# Reading a minibinder's interface with ClpS

The surface this binder covers on ClpS, the ATP-dependent Clp protease adaptor from Actinomycetaceae, spans a helical face, the neighbouring strands and a loop segment near the N-terminus. The binder is a helical miniprotein of 83 residues.

Target sequence: MSGVPVTAKNPNVGTVKASVPRWNLIVWDDPINSLDYIAEVLHRHFGYPRPTCEALTLQVHSDGKAIIATGLRERVEADLQTLHDYGVQSTLERVT

Starting binder sequence: GPEEKKYATIDIFMSQFYIYWQAARRGEADPPLEKELIDSVDGVSLDDPRVKELLKESNNPEFEESFKAFVKAAKEERAKEAQ

Folding the sequences together gives this model.
Amino acid sequence: MSGVPVTAKNPNVGTVKASVPRWNLIVWDDPINSLDYIAEVLHRHFGYPRPTCEALTLQVHSDGKAIIATGLRERVEADLQTLHDYGVQSTLERVT
Amino acid sequence: GPEEKKYATIDIFMSQFYIYWQAARRGEADPPLEKELIDSVDGVSLDDPRVKELLKESNNPEFEESFKAFVKAAKEERAKEAQ
């Protein structure tokens, strides 16, 4: 058994809810959308810094997919719907 | 060159930490992502000019404080695992 989780030592994180499932929003590489378009969608929707958007998009291309958001189902589902509206290939994955 | 590869690696680490952190600040932290970040922390130094540049560009004191705290705690965890 390890000691206190790294998250618990961080002054700017909230209390972890142990019994509530978390979900990952996965963006997949696809032949239709350009990398520049994907990066712009991430910047526009999530407000992530442009270097973050560019790094995430390159990860999608190089690894075939990347985690773009994580959290409770309702929040991640809303993000998924928006990405689908932009035509971005994306799915949800339950964290266990 | 090596300097280009180094900056790209740091950029990826910081972007994945940003994803982790956004959820963590809401109490929705992702344990598998946290482990991936911890496993990758040895290549990250708070003294690295690229790290300093990215933190300054973020212009976000809460994020910067959280990133520094995470890197320090993660390196401590890695050191315990090596014993």

Nothing here is measured experimentally: both the structures and the binding effects are computational predictions. Each step mutates the binder and ranks the variant against the parent sequence, meaning the best design so far.

## 1. Alanine 24 to phenylalanine

Ala24, in helix 1, rests against target Val13 and shares a backbone hydrogen bond with target Gly14. The variant ranks lower and is dropped. It has no reliable placement on ClpS, so the idea that the ring is too bulky remains an inference.

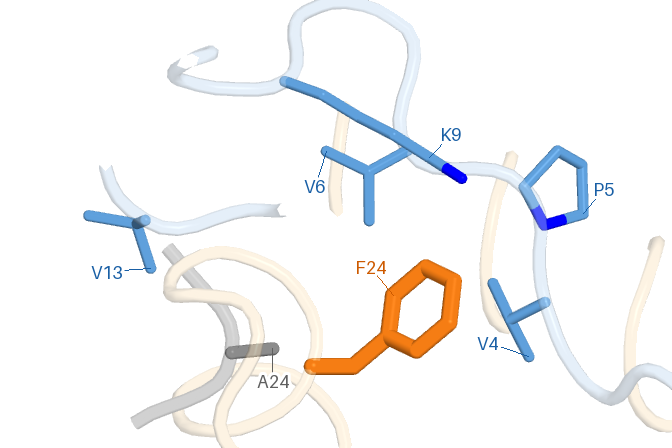
Alanine 24 to phenylalanine, with the old side chain gray, the new one orange and target residues, including Val6 and Val13, blue. In every panel, a dashed line is a polar contact in that particular model; the text goes by what most predictions agree on, which may be fewer bonds.

## 2. Isoleucine 19 to valine

Ile19, in helix 1, sits among target Tyr48, Leu56, Ile68 and Ala69. Valine gives a better predicted binder and joins the parent sequence. It touches Leu56, Ile68 and Ala69 in this model, suggesting that a smaller branched side chain fits this hydrophobic patch more comfortably.

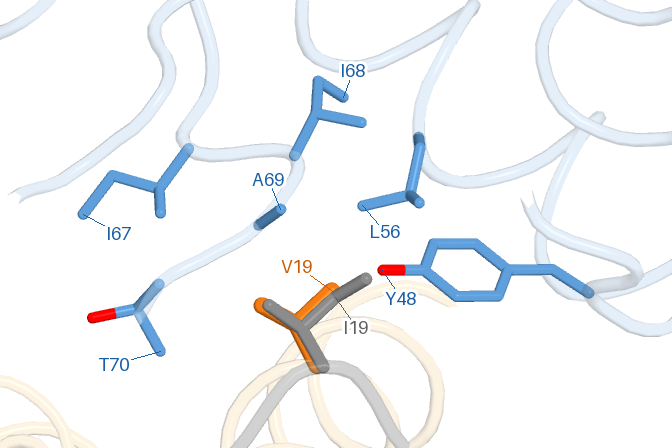
Isoleucine 19 to valine, among target Tyr48, Leu56, Ile68 and Ala69.

## 3. Glutamate 77 to lysine

Glu77, in helix 4, only grazes target Met1. The modelled interaction gets much weaker, so glutamate stays. No dependable bound arrangement emerges. Charge reversal may matter, but so faint a contact does not explain the loss.

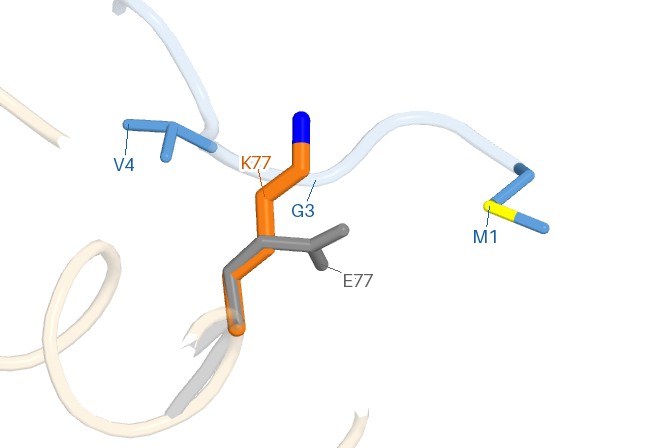
Glutamate 77 to lysine, overlaid on the parent's pose near target Met1, Gly3 and Val4.

## 4. Glutamate 28 to serine

Loop residue Glu28 lies against target Gly71 and Leu72 and forms a salt bridge with target Arg75. It also hydrogen-bonds to the Leu72 backbone and, through its own backbone, to target Arg22. Serine ranks far lower and is discarded. The binder's position becomes uncertain, plausibly because serine lacks both glutamate's reach and its charge.

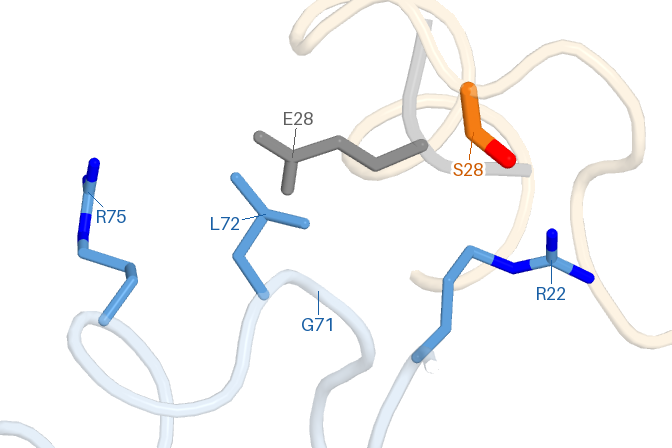
Glutamate 28 to serine, beside target Arg22, Leu72 and Arg75.

## 5. Serine 15 to alanine

Ser15, in helix 1, contacts target Thr52 and Leu56. With alanine the modelled interaction gets much stronger, and the mutation carries forward. Those contacts persist, while binder Ile12 now meets target Gln59 and binder Asp30 hydrogen-bonds to target Asn24. Alanine probably helps by favoring the helix and removing a hydroxyl from a partly nonpolar site.

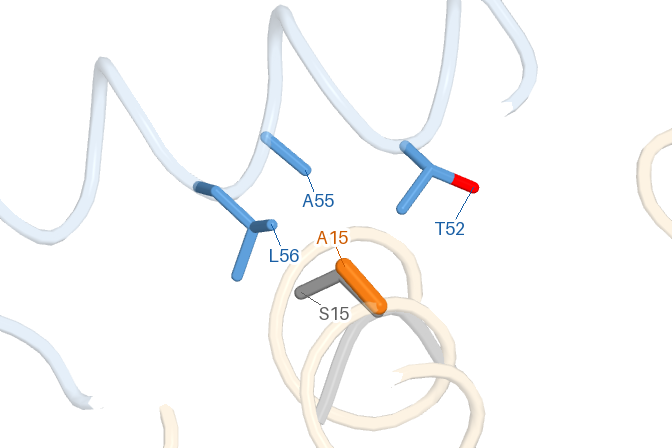
Serine 15 to alanine, facing target Thr52, Ala55 and Leu56.

## 6. Glutamine 16 to glycine

Gln16, in helix 1, leans on target Gln59 and hydrogen-bonds to both it and the backbone of target Ile67. The result is a far poorer predicted binder, which is set aside. The complex cannot be modelled confidently. Glycine removes the bonding side chain and may also loosen the helix.

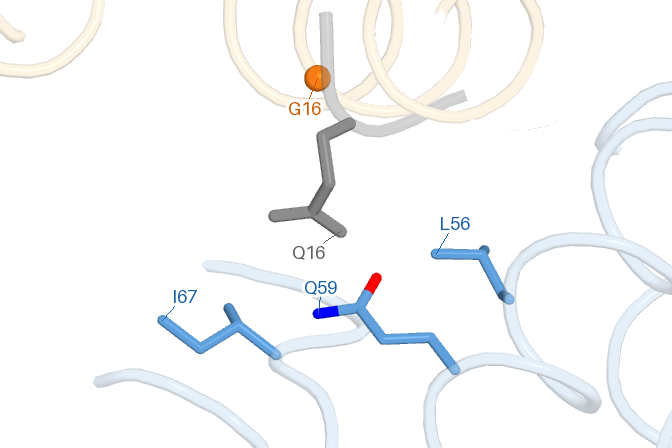
Glutamine 16 to glycine, near target Leu56, Gln59 and Ile67.

## 7. Glutamate 62 to asparagine

Glu62, in helix 4, touches target Asn12 and uses its own backbone to hydrogen-bond to it. This variant ranks far lower, leaving the parent sequence unchanged. Asn62 makes no lasting contact and the binder shifts. Binder Glu28 loses its links to target Lys17 and the Leu72 backbone, and binder Asp30 its bond to target Asn24, so the cost may be spread across the interface.

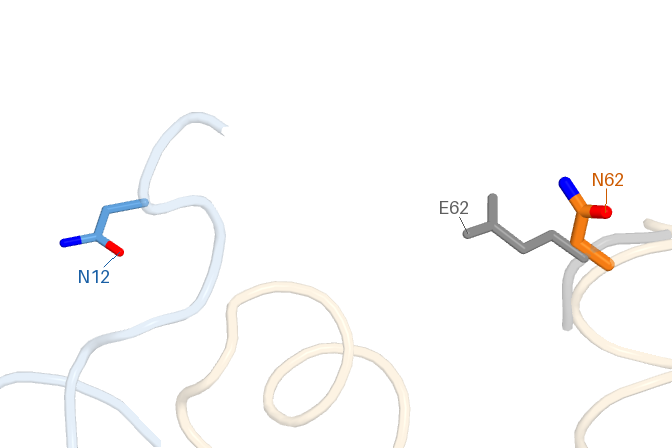
Glutamate 62 to asparagine, beside target Asn12.

## 8. Serine 66 to tyrosine

Ser66, in helix 4, hydrogen-bonds to target Asn10 and Asn12. The ranking is essentially unchanged, and serine stays. Tyrosine lies against target Asn10 and Val13, so new packing may offset the lost hydrogen bonds.

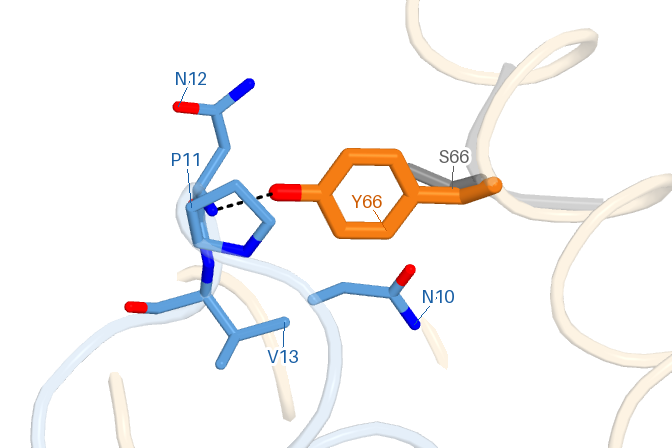
Serine 66 to tyrosine, near target Asn10, Asn12 and Val13.

## 9. Aspartate 30 to asparagine

Loop residue Asp30 hydrogen-bonds to target Asn24 and Thr70 and presses against target Thr70 and Val95. Asparagine ranks higher and enters the parent sequence. The hydrogen bonds and Val95 contact survive, although binder Glu28 loses its salt bridge to target Lys17. A neutral amide may be less costly to bury here than a carboxylate.

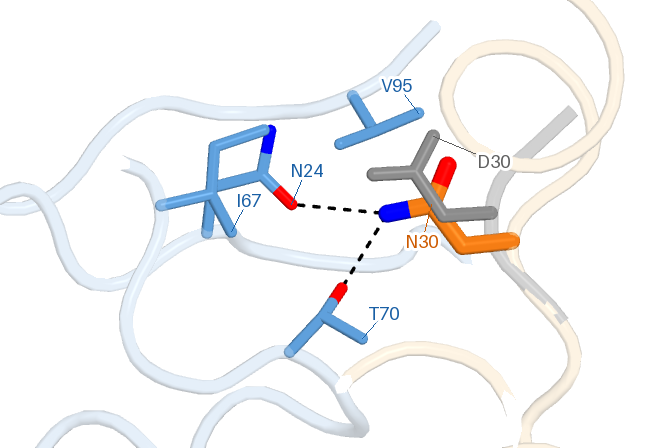
Aspartate 30 to asparagine, among target Asn24, Thr70 and Val95.

## 10. Serine 58 to tyrosine

Ser58, in helix 3, has no consistent partner on ClpS. The modelled interaction stays about as strong, and the mutation is not kept. Tyrosine reaches target Pro49, Pro51 and Thr52, hydrogen-bonding to the last, and binder Glu57 also meets Pro51. Extra contacts do not necessarily improve a prediction.

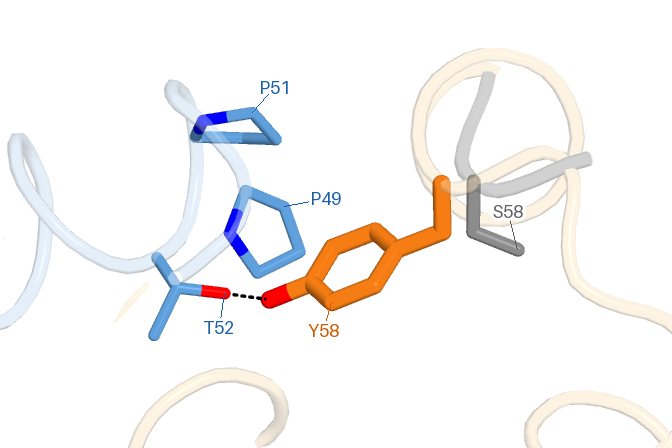
Serine 58 to tyrosine, near target Pro49, Pro51 and Thr52.

## 11. Proline 32 to glutamate

Pro32, in helix 2, rests on target Val95. The variant ranks about level, so proline remains. Glutamate keeps that contact, and binder Asn30 settles against target Thr70. The site apparently does not require proline's ring.

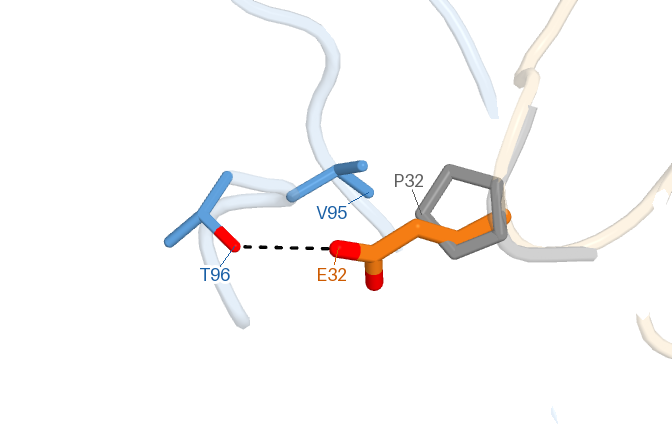
Proline 32 to glutamate, beside target Val95 and Thr96.

## 12. Asparagine 30 to tyrosine

In the binder's loop, Asn30 hydrogen-bonds to target Asn24 and Thr70 and touches target Val95. Tyrosine makes a much poorer predicted binder and is rejected. It contacts the same residues but loses the Thr70 hydrogen bond, while binder Glu28 loses its bond to the target Leu72 backbone. The large ring probably distorts a closely fitted loop.

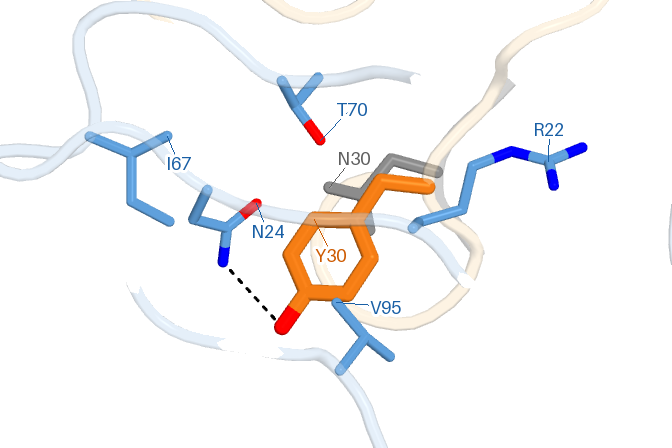
Asparagine 30 to tyrosine, among target Asn24, Thr70 and Val95.

## 13. Phenylalanine 70 to valine

Phe70, in helix 4, sits against target Val6. The modelled interaction weakens sharply, and phenylalanine is retained. Valine contacts target Pro11 instead, in a different binding arrangement. The larger side chain may be needed to position the target's N-terminal segment.

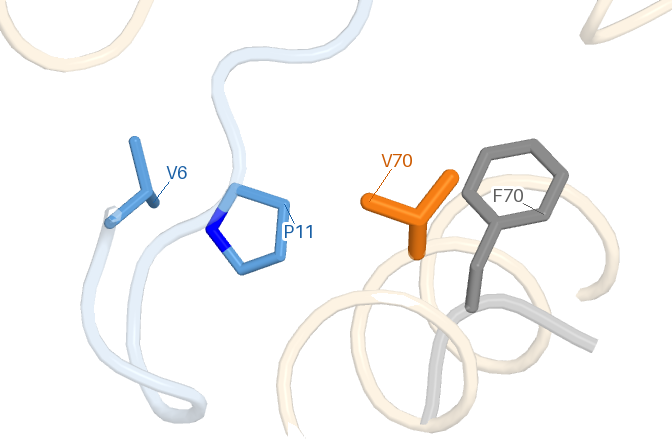
Phenylalanine 70 to valine, with target Val6 and Pro11.

## 14. Glutamine 16 to methionine

Binder Gln16 links helix 1 to target Gln59 and the Ile67 backbone through hydrogen bonds. Methionine ranks far lower and goes no further. Its placement on the target is unreliable. Since it is roughly glutamine's size, this result and the glycine variant together suggest that the amide's hydrogen bonding is what matters.

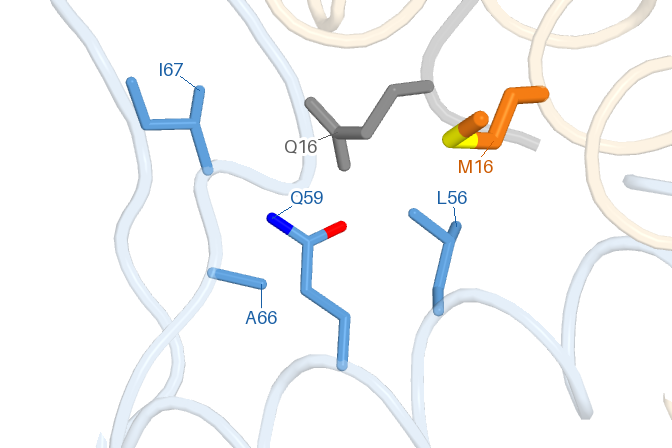
Glutamine 16 to methionine, near target Gln59 and Ile67.

## 15. Arginine 26 to glutamine

Arg26, in helix 1, hydrogen-bonds to the backbone of target Thr70 and lies against the similarly charged target Arg75. The variant is a comparable predicted binder, so arginine stays. Glutamine has no stable contact and the binder shifts, with its Glu28 trading backbone-mediated hydrogen bonds for a salt bridge to target Arg22. Reduced repulsion may balance the lost bonds.

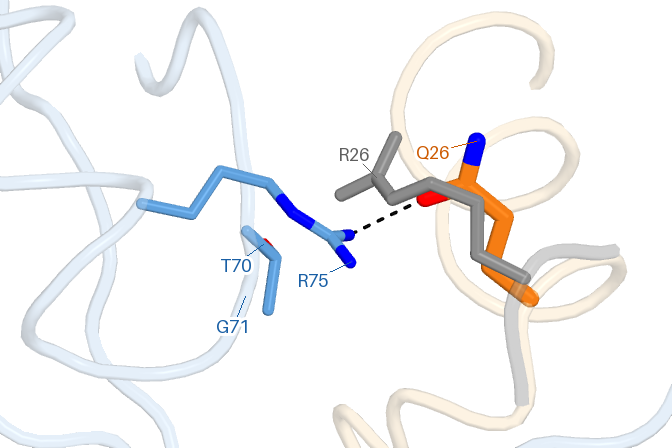
Arginine 26 to glutamine, beside target Thr70, Gly71 and Arg75.

## 16. Glutamate 77 to leucine

In the current parent sequence, Glu77 of helix 4 makes no persistent target contact. The ranking hardly moves, and leucine is not adopted. It just brushes target Val6. The negative charge seems dispensable, so the lysine result may reflect the added positive charge.

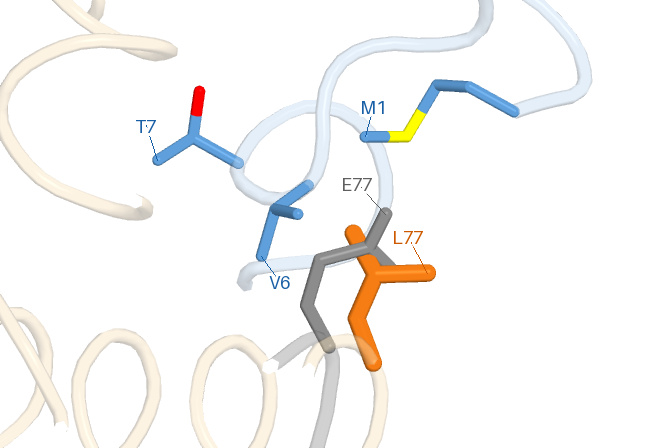
Glutamate 77 to leucine, near target Met1, Val6 and Thr7.

## 17. Glutamate 34 to glutamine

Glu34, in helix 2, touches target Val6 and hydrogen-bonds to the backbone of target Thr7. The modelled interaction holds roughly steady, and the parent sequence stands. Glutamine meets target Pro11 instead, while binder Glu28 loses hydrogen bonds to target Arg22 and Leu72. The contacts do not explain why these losses cost so little.

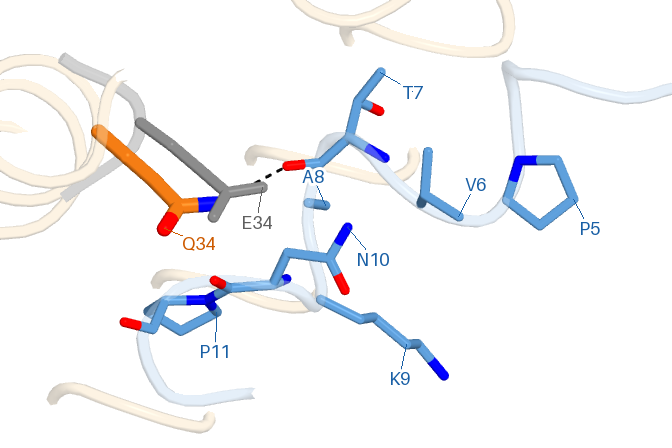
Glutamate 34 to glutamine, alongside target Val6, Thr7 and Pro11.

## 18. Leucine 33 to valine

Leu33, in helix 2, makes only glancing contact with target Ile67 and Thr70. Valine ranks lower and is left out. It has no regular target partner, and the binder shifts, breaking the backbone hydrogen bonds from its Gly27 and Glu28 to target Arg22. Leucine, the better helix former, may support the adjoining loop.

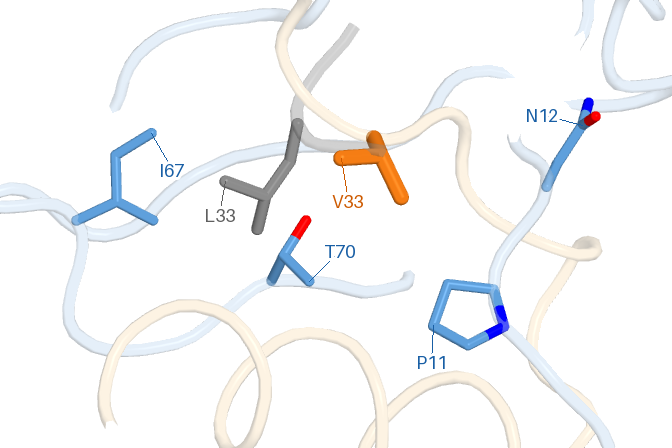
Leucine 33 to valine, with target Pro11, Asn12, Ile67 and Thr70.

## The resulting design

The best design overall comes from step 9 and combines isoleucine 19 to valine, serine 15 to alanine and aspartate 30 to asparagine. It ranks far higher than the start, and its interface is predicted with confidence.

Final binder sequence: GPEEKKYATIDIFMAQFYVYWQAARRGEANPPLEKELIDSVDGVSLDDPRVKELLKESNNPEFEESFKAFVKAAKEERAKEAQ

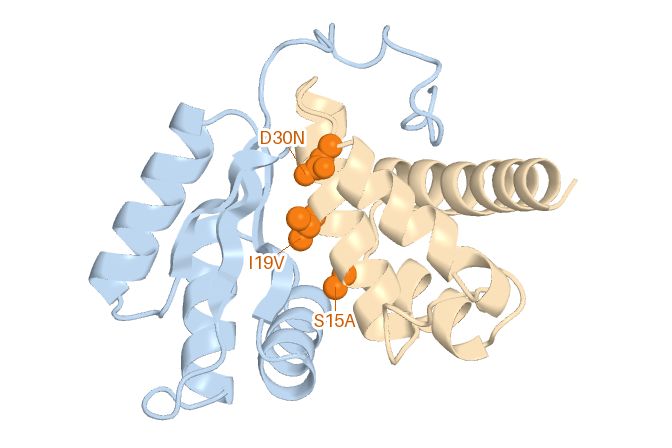
The whole final complex, with the target pale blue, the binder pale orange and side chains that differ from the start as orange spheres.

## What ClpS wants from a binder

On binder helix 1, the predictions favor compact nonpolar side chains around target Leu56: alanine at 15 and valine at 19. Between them, position 16 favors glutamine, whose amide can bond to target Gln59 and the Ile67 backbone. Farther along, binder position 24 does better with alanine than with phenylalanine.

In the binder's following loop, they favor a long acidic side chain at 28, reaching target Leu72 and Arg75, and a small neutral amide at 30, bonding to target Asn24 and Thr70. Toward the target's N-terminal segment, they favor keeping the binder's aromatic Phe70 and its Glu62.

The models argue against bulky rings at binder positions 24 and 30, losing the amide at 16, shortening 28, 62 or 70, and placing valine at 33 or lysine at 77, even though those last positions scarcely meet the target. The mutations tried at binder positions 26, 32, 34, 58 and 66 are tolerated without predicted gain. Overall, the predictions favor a better chemical fit at existing contacts over added bulk.